# Designing a minibinder against a DUF3617 family protein

The target is a DUF3617 family protein from Hyphomicrobiales, or possibly one domain of it. Its site is a patch of strands and loops where nonpolar side chains lie among acidic ones. All structures and binding effects here are computed predictions, and none has been measured.

Target sequence: MVSAILATAEALPASAGQGRLPEALTGLWATEAASCAKPDNDDRVEITRDRIEFFAASCRIDALRQTKAGDYRMDETCEAEGEADAIAGRLIVKGRDRIEIRQGETRHALLRCPKPAAAARSNLQ

Starting binder, 85 residues: METVEDIKKELLKIVSDKKFKKEVDKAFDRYIKYKENGELSFAMEVASGFFLNKLRKMIEAGKSEEEISKVLKKFVKLIIKALKN

Predicted structure:
């Protein structure tokens, strides 16, 4: 074995973990803490493993790679007002509860929100 | 093409309809003023950035006036809605 080798698994899994955003990054984020409790506020962002949902745009992550710890580069398809476009995105971890998201030419600093009280989290919809 | 003003200038050359050209000019002037004054909401920065990036790419690719105007009308509409709030 052969066996052990094929442990083949070894050669690959590290890169496989780069296909979707880590679970730790999923959830609700906002431009400021006060906005987290305001469900209709337009400065909140929902992140799932394969989507970034803004108030006025929705982006699917088509490909992801991690260039170093806490630095993710993304090929995205975003849609706004019935128009779609492919863009390069970047997510940079700045701390346990802080990230920066770049979408094309825009840059936004975000803070993690507490989980909603509802039984279902964003990953159930 | 480097700035929002560059994008505006190119779009005004591309749009032939006189009435629509005035609407585009007005919408861009309002957008630029609000952006410079820090008055755009987060949602508007995201959405406007999406449209401006798409329009820039279409201009650089030599897309037709018809194709560009279709997207540009949506951008103009977006700006008008945002600035009424």
């Amino acid at each position: 074995m052969v066996s052990a080798i094929l442990a083949t698994a070894e050669a690959l899994p590290a890169s496989a973990g780069q296909g979707r955003l880590p679970e730790a990054l999923t959830g609700l984020w906002a431009t400021e803490a006060a906005s987290c409790a305001k469900p209709d506020n337009d400065d909140r962002v929902e992140i799932t493993r394969d989507r970034i949902e803004f108030f006025a745009a929705s982006c699917r992550i088509d490909a992801l790679r991690q260039t170093k710890a806490g630095d993710y580069r993304m090929d995205e398809t975003c849609e706004a007002e019935g128009e779609a476009d492919a863009i390069a995105g970047r997510l940079i971890v700045k701390g346990r509860d802080r990230i920066e998201i770049r979408q094309g030419e825009t840059r936004h600093a975000l803070l993690r929100c507490p989980k909603p009280a509802a039984a279902a989290r964003s990953n159930l919809q | 093409m480097e700035t929002v003003e560059d994008i505006k200038k190119e779009l005004l050359k591309i749009v032939s309809d006189k009435k629509f050209k005035k609407e585009v000019d007005k919408a861009f002037d309002r957008y630029i003023k609000y952006k410079e004054n820090g008055e755009l909401s987060f949602a508007m920065e995201v959405a406007s950035g999406f449209f401006l990036n798409k329009l820039r790419k279409m201009i650089e690719a030599g897309k037709s006036e018809e194709e560009i105007s279709k997207v540009l009308k949506k951008f103009v509409k977006l700006i008008i809605k945002a600035l009424k709030n």

The binder meets the site mainly through helix 3, with help from helix 4. Mutations always refer to the binder, and each variant is compared with the working design, the best one so far.

## A47L/F51Y/K74L

How should A47L/F51Y/K74L rank against the working design in predicted binding? Below it.

Leucine at 74, in helix 4, still touches target E83 but cannot keep lysine's salt bridge to it or the hydrogen bond to the target's E81 backbone. In helix 3, Y51 holds target E81 but lets go of A80 and E83, while L47 only grazes the target. The lost polar contacts are a plausible cost.

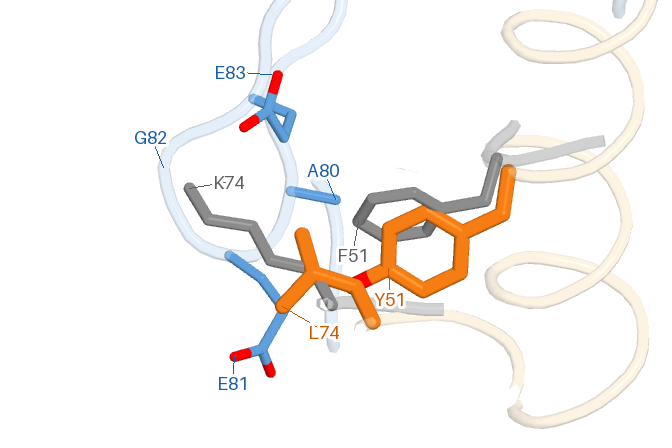
K74L and F51Y near target A80, E81 and E83, with old side chains gray, new ones orange and target residues blue. In every panel, a dashed line is a polar contact in that particular model; the text counts only contacts that most of the models share.

## E45S/V46Y/F50R

Is E45S/V46Y/F50R predicted to bind better, worse or the same? Far worse.

The variant has no reliable placement, so only the old contacts offer clues. Binder E45 is peripheral, but V46 rests on target F54 and H108, and F50 covers target C78, A80 and E83 through D85. Crowding the first spot and putting a charge in the second may both hurt.

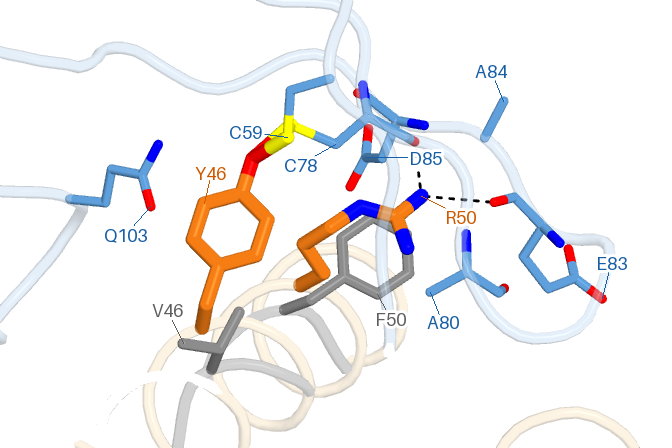
F50R and V46Y with target C78, A80, E83, D85 and Q103.

## A43H/V46T/F50R

Is predicted binding impaired by A43H/V46T/F50R? Yes, severely.

Binder H43 keeps alanine's partners, but the more polar T46 loosens from target F54 and H108. R50 hydrogen-bonds to target Q103 and retains only C78 from phenylalanine's broad footprint. Despite the acids nearby, this spot seems to suit a flat ring more than a positive charge.

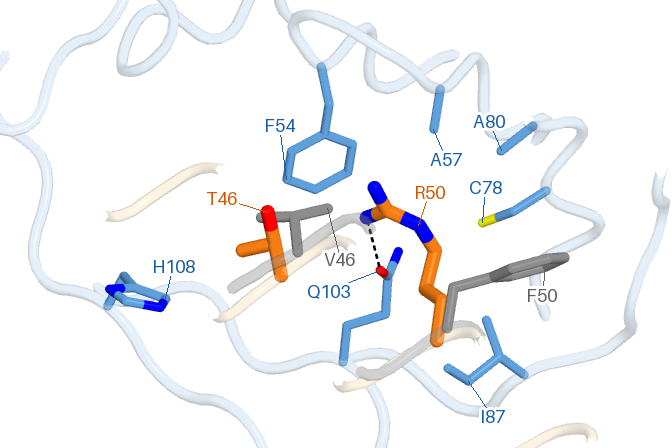
F50R and V46T with target F54, C78, A80, Q103 and H108.

## F42M/K54R/K74R

Does F42M/K54R/K74R give the target a stronger predicted partner? No, a much weaker one.

Binder M42 keeps the ring's neighbours, including target T31, V45 and F54, and adds a backbone hydrogen bond to D43. R54 forms salt bridges with target E83 and D85. However, both arginines lose lysine's hydrogen bonds to the target backbone, at A84 and E81, and binder V46 leaves target H108. These exchanges do not clearly explain so large a drop.

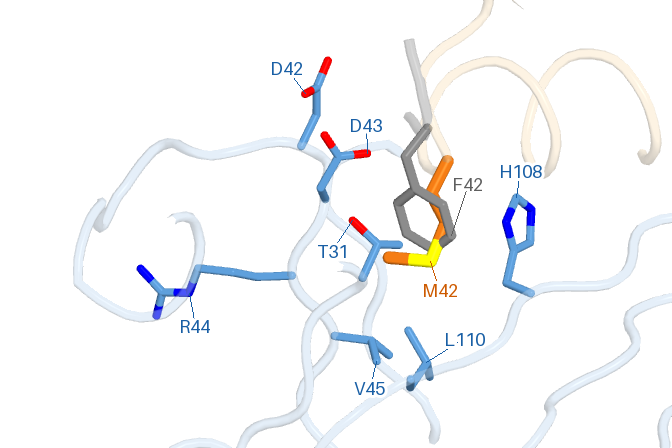
F42M among target T31, D43, V45, H108 and L110.

## F50Y/K74E/L78V

How does F50Y/K74E/L78V rate as a change to predicted binding? Very harmful, most likely.

No dependable complex emerges. K74E puts a negative charge where lysine pairs with target E83, so repulsion is a reasonable suspect. The hydroxyl added at binder position 50 may also matter, as may shortening L78, which only brushes target E81.

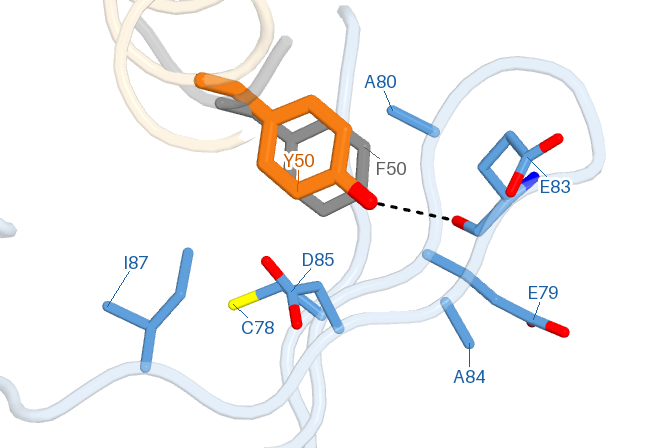
F50Y beside target C78, A80, E83 and D85.

## S41E/F42H/K54Q

What affinity change is expected for S41E/F42H/K54Q? A large decrease.

The binding geometry is again uncertain. S41E adds an acid to a binder loop near target D42, F42H makes a well-packed ring smaller and more polar, and K54Q removes a positive charge beside target E83 and D85. Any of these could contribute.

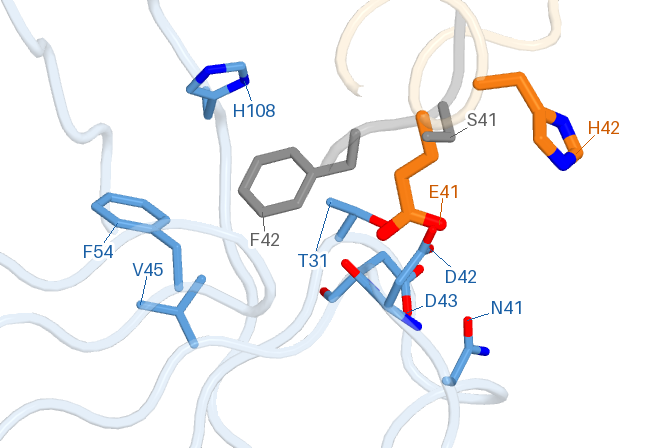
F42H and S41E near target T31, D42, D43 and F54, with the variant laid onto the earlier design's pose.

## A43K/N53H

Where does A43K/N53H rank in predicted binding? Above the working design.

Both mutations lie in helix 3. K43 keeps alanine's contacts with target D42 and F55 and adds a salt bridge to D42. H53 hydrogen-bonds to target D85 and lies against I87, residues that asparagine hardly reaches. Each seems to complement an acidic part of the site, though neither is tested alone. This variant becomes the working design.

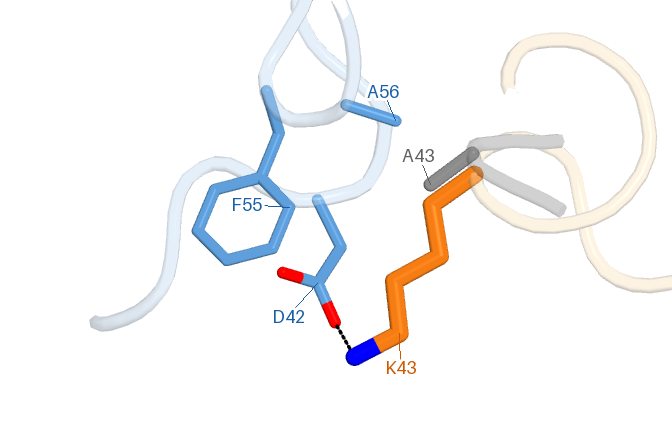
A43K beside target D42, F55 and A56.

## K43R/K54A

Is modelled binding better, worse or unchanged with K43R/K54A? Much worse.

Arginine at 43 preserves the charge but not the salt bridge to target D42. Alanine at 54 is too short to reach target E83 and cannot donate lysine's hydrogen bond to the A84 backbone. Binder H53 also loses its bond to target D85, so the damage appears spread along the helix.

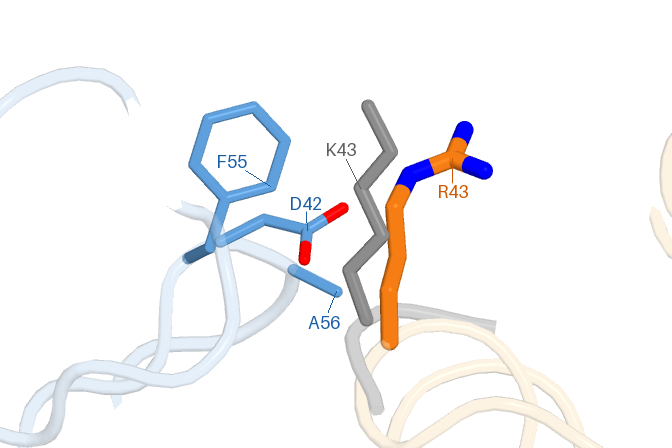
K43R beside target D42, F55 and A56.

## N37K/A47L/L78I

Does N37K/A47L/L78I impair predicted binding? Not at all; it enhances it.

Binder L47 now sits against target A56, and I78 in helix 4 gains a contact with target E81. Position 37, in helix 2, makes no lasting contact before or after. The added packing may outweigh the loss of binder K43's salt bridge to target D42. A47L also appears in the lower-ranked first variant, so it guarantees nothing by itself. All three mutations join the working design.

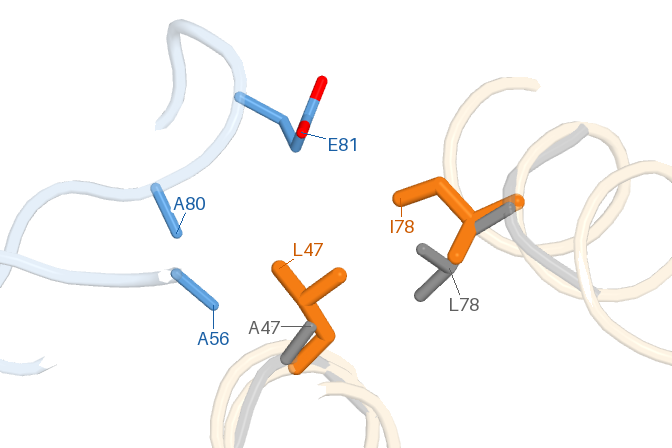
A47L and L78I near target A56, A80 and E81.

## F42H/L47Q/R56M

Is F42H/L47Q/R56M expected to make a stronger partner for the target? No, a weaker one.

Binder H42 hydrogen-bonds to target H108 and the D42 backbone but loses V45. Q47 keeps target A56 and bonds to E81. M56 gives up a marginal contact with target E105, and binder K57 loses its salt bridge to target D85. The new hydrogen bonds apparently fail to repay the lost nonpolar surface and charge pairing.

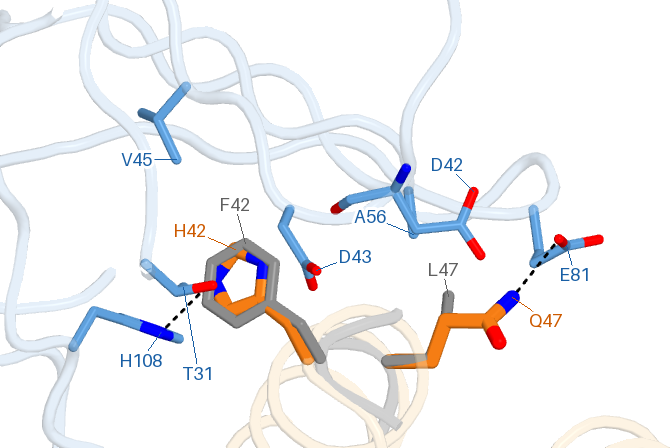
F42H and L47Q with target D42, V45, A56, E81 and H108.

## K43A/L47A/I78L

What is the likely effect of K43A/L47A/I78L on modelled binding? A harmful one.

These mutations restore three starting residues. Binder A43 still touches target F55 and picks up D42, but A47 and L78 only skim target A56 and E81. This supports the value of K43, L47 and I78 as a group without separating them.

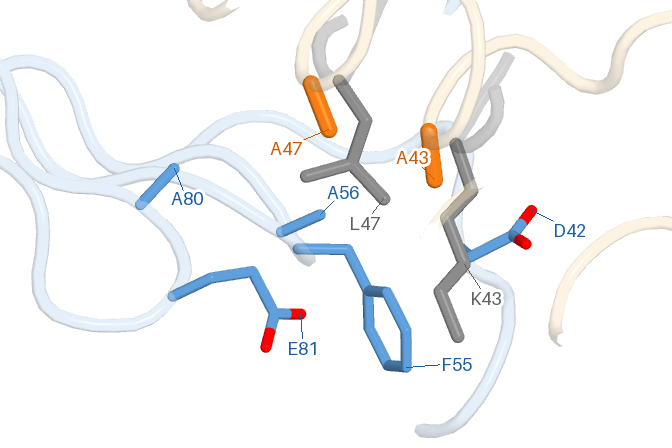
K43A and L47A near target D42, F55, A56 and E81.

## F42H/V46A

What change in affinity is expected from F42H/V46A? A steep decrease.

Binder H42 loses target V45, F54 and H108, while A46 loses F54 and A56. Both shift toward target F55. Shrinking these side chains, a helical turn apart, probably leaves the patch around target F54 poorly covered.

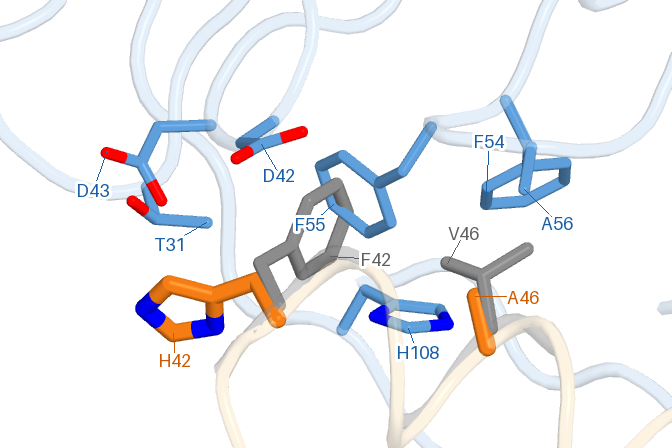
F42H and V46A with target T31, F54, F55 and H108.

## K43E/F50V/R56E

How should K43E/F50V/R56E be placed in predicted binding? Below the working design.

Binder E43 brings a like charge close to target D42, and V50 keeps only target A80 from the ring's footprint. E56 makes no stable contact, and binder K57 loses its links to target D85 and A86. Repulsion and reduced packing are both plausible causes.

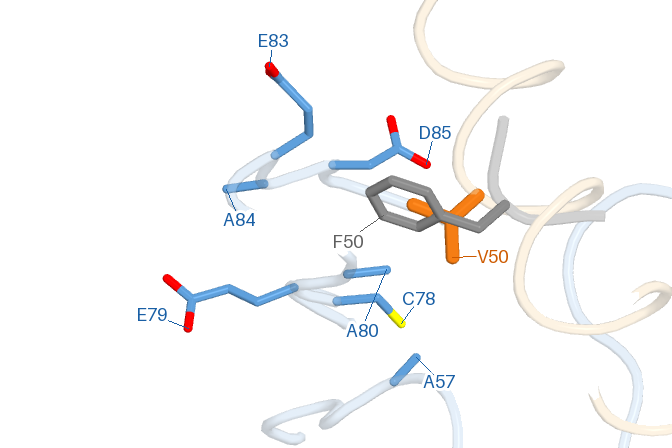
F50V near target C78, A80, E83 and D85.

## K43V/F51L

Is K43V/F51L computed to bind better, worse or equally well? Worse.

Binder V43 touches target D42 and F55 but offers no positive charge. L51 loses target E81 and scarcely reaches E83, and binder H53's bond to target D85 disappears. An aromatic ring at 51 may cover these glutamates better than leucine can.

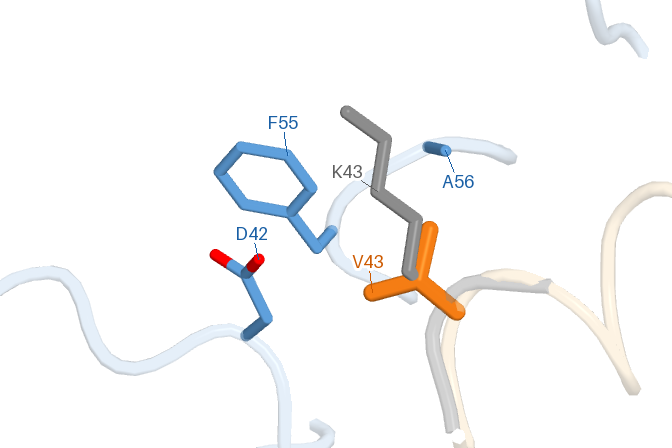
K43V beside target D42, F55 and A56.

## F50Y/H53R

Is predicted binding impaired by F50Y/H53R? Yes, greatly.

Binder Y50 retains most of the ring's packing and hydrogen-bonds to the target backbone at E83, A84 and D85. R53 stays on target I87 but trades the bond to D85 for one to the Q103 backbone. The contacts leave the size of the loss unexplained, although burying a hydroxyl can cost more than its bonds return.

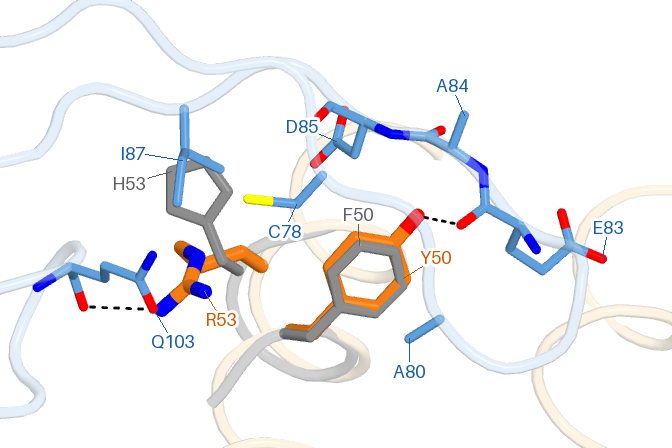
F50Y and H53R with target E83, A84, D85, I87 and Q103.

## F51V/K54D/R56K

Does F51V/K54D/R56K offer the target a stronger predicted partner? No, a far weaker one.

The binder cannot be placed with confidence. K54D puts an acid where lysine lies against target E83 and D85, and F51V removes the ring covering target E81 and E83. Both seem likelier causes than the conservative, peripheral R56K.

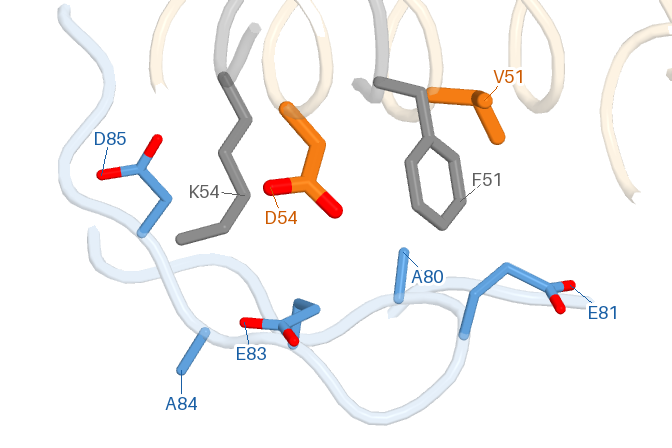
K54D and F51V near target E81, E83, A84 and D85.

## The final design and what the target favors

The best design carries N37K/A43K/A47L/N53H/L78I. It is predicted to bind better than the start, with a confidently modelled interface.

Final sequence: METVEDIKKELLKIVSDKKFKKEVDKAFDRYIKYKEKGELSFKMEVLSGFFLHKLRKMIEAGKSEEEISKVLKKFVKIIIKALKN

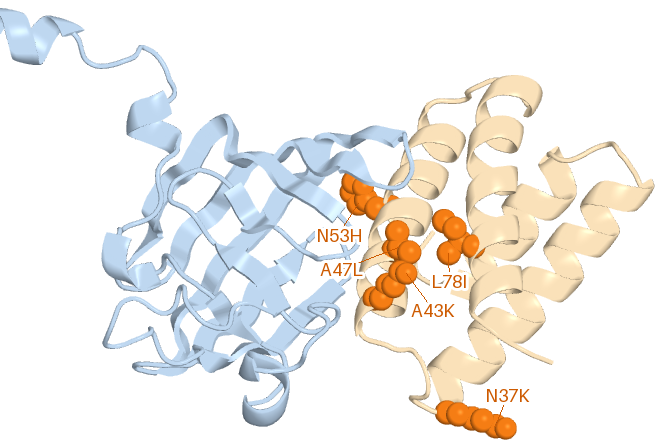
The final complex, with the target pale blue, the binder pale orange and side chains that differ from the start as orange spheres.

The predictions favor a nonpolar face on binder helix 3, with phenylalanine at 42 over target T31, V45, F54 and H108, and another at 50 over target C78 to A80 and E83 to D85. Binder V46 and L47 fill in around target F54 and A56, while F51 and I78 cover target E81.

Around this face, they favor lysines at binder 54, 57 and 74, which meet target E83, D85 and the nearby backbone, and histidine at 53 to bond with target D85. Lysine is also the preferred residue at binder 43, though its salt bridge does not persist.

Since mutations always come in groups, single-position preferences remain inferences. The predictions argue against acids at binder 43, 54 and 74, against smaller or more polar residues at 42, 46, 50 and 51, and against assuming that arginine can replace lysine or that extra hydrogen bonds always improve predicted binding.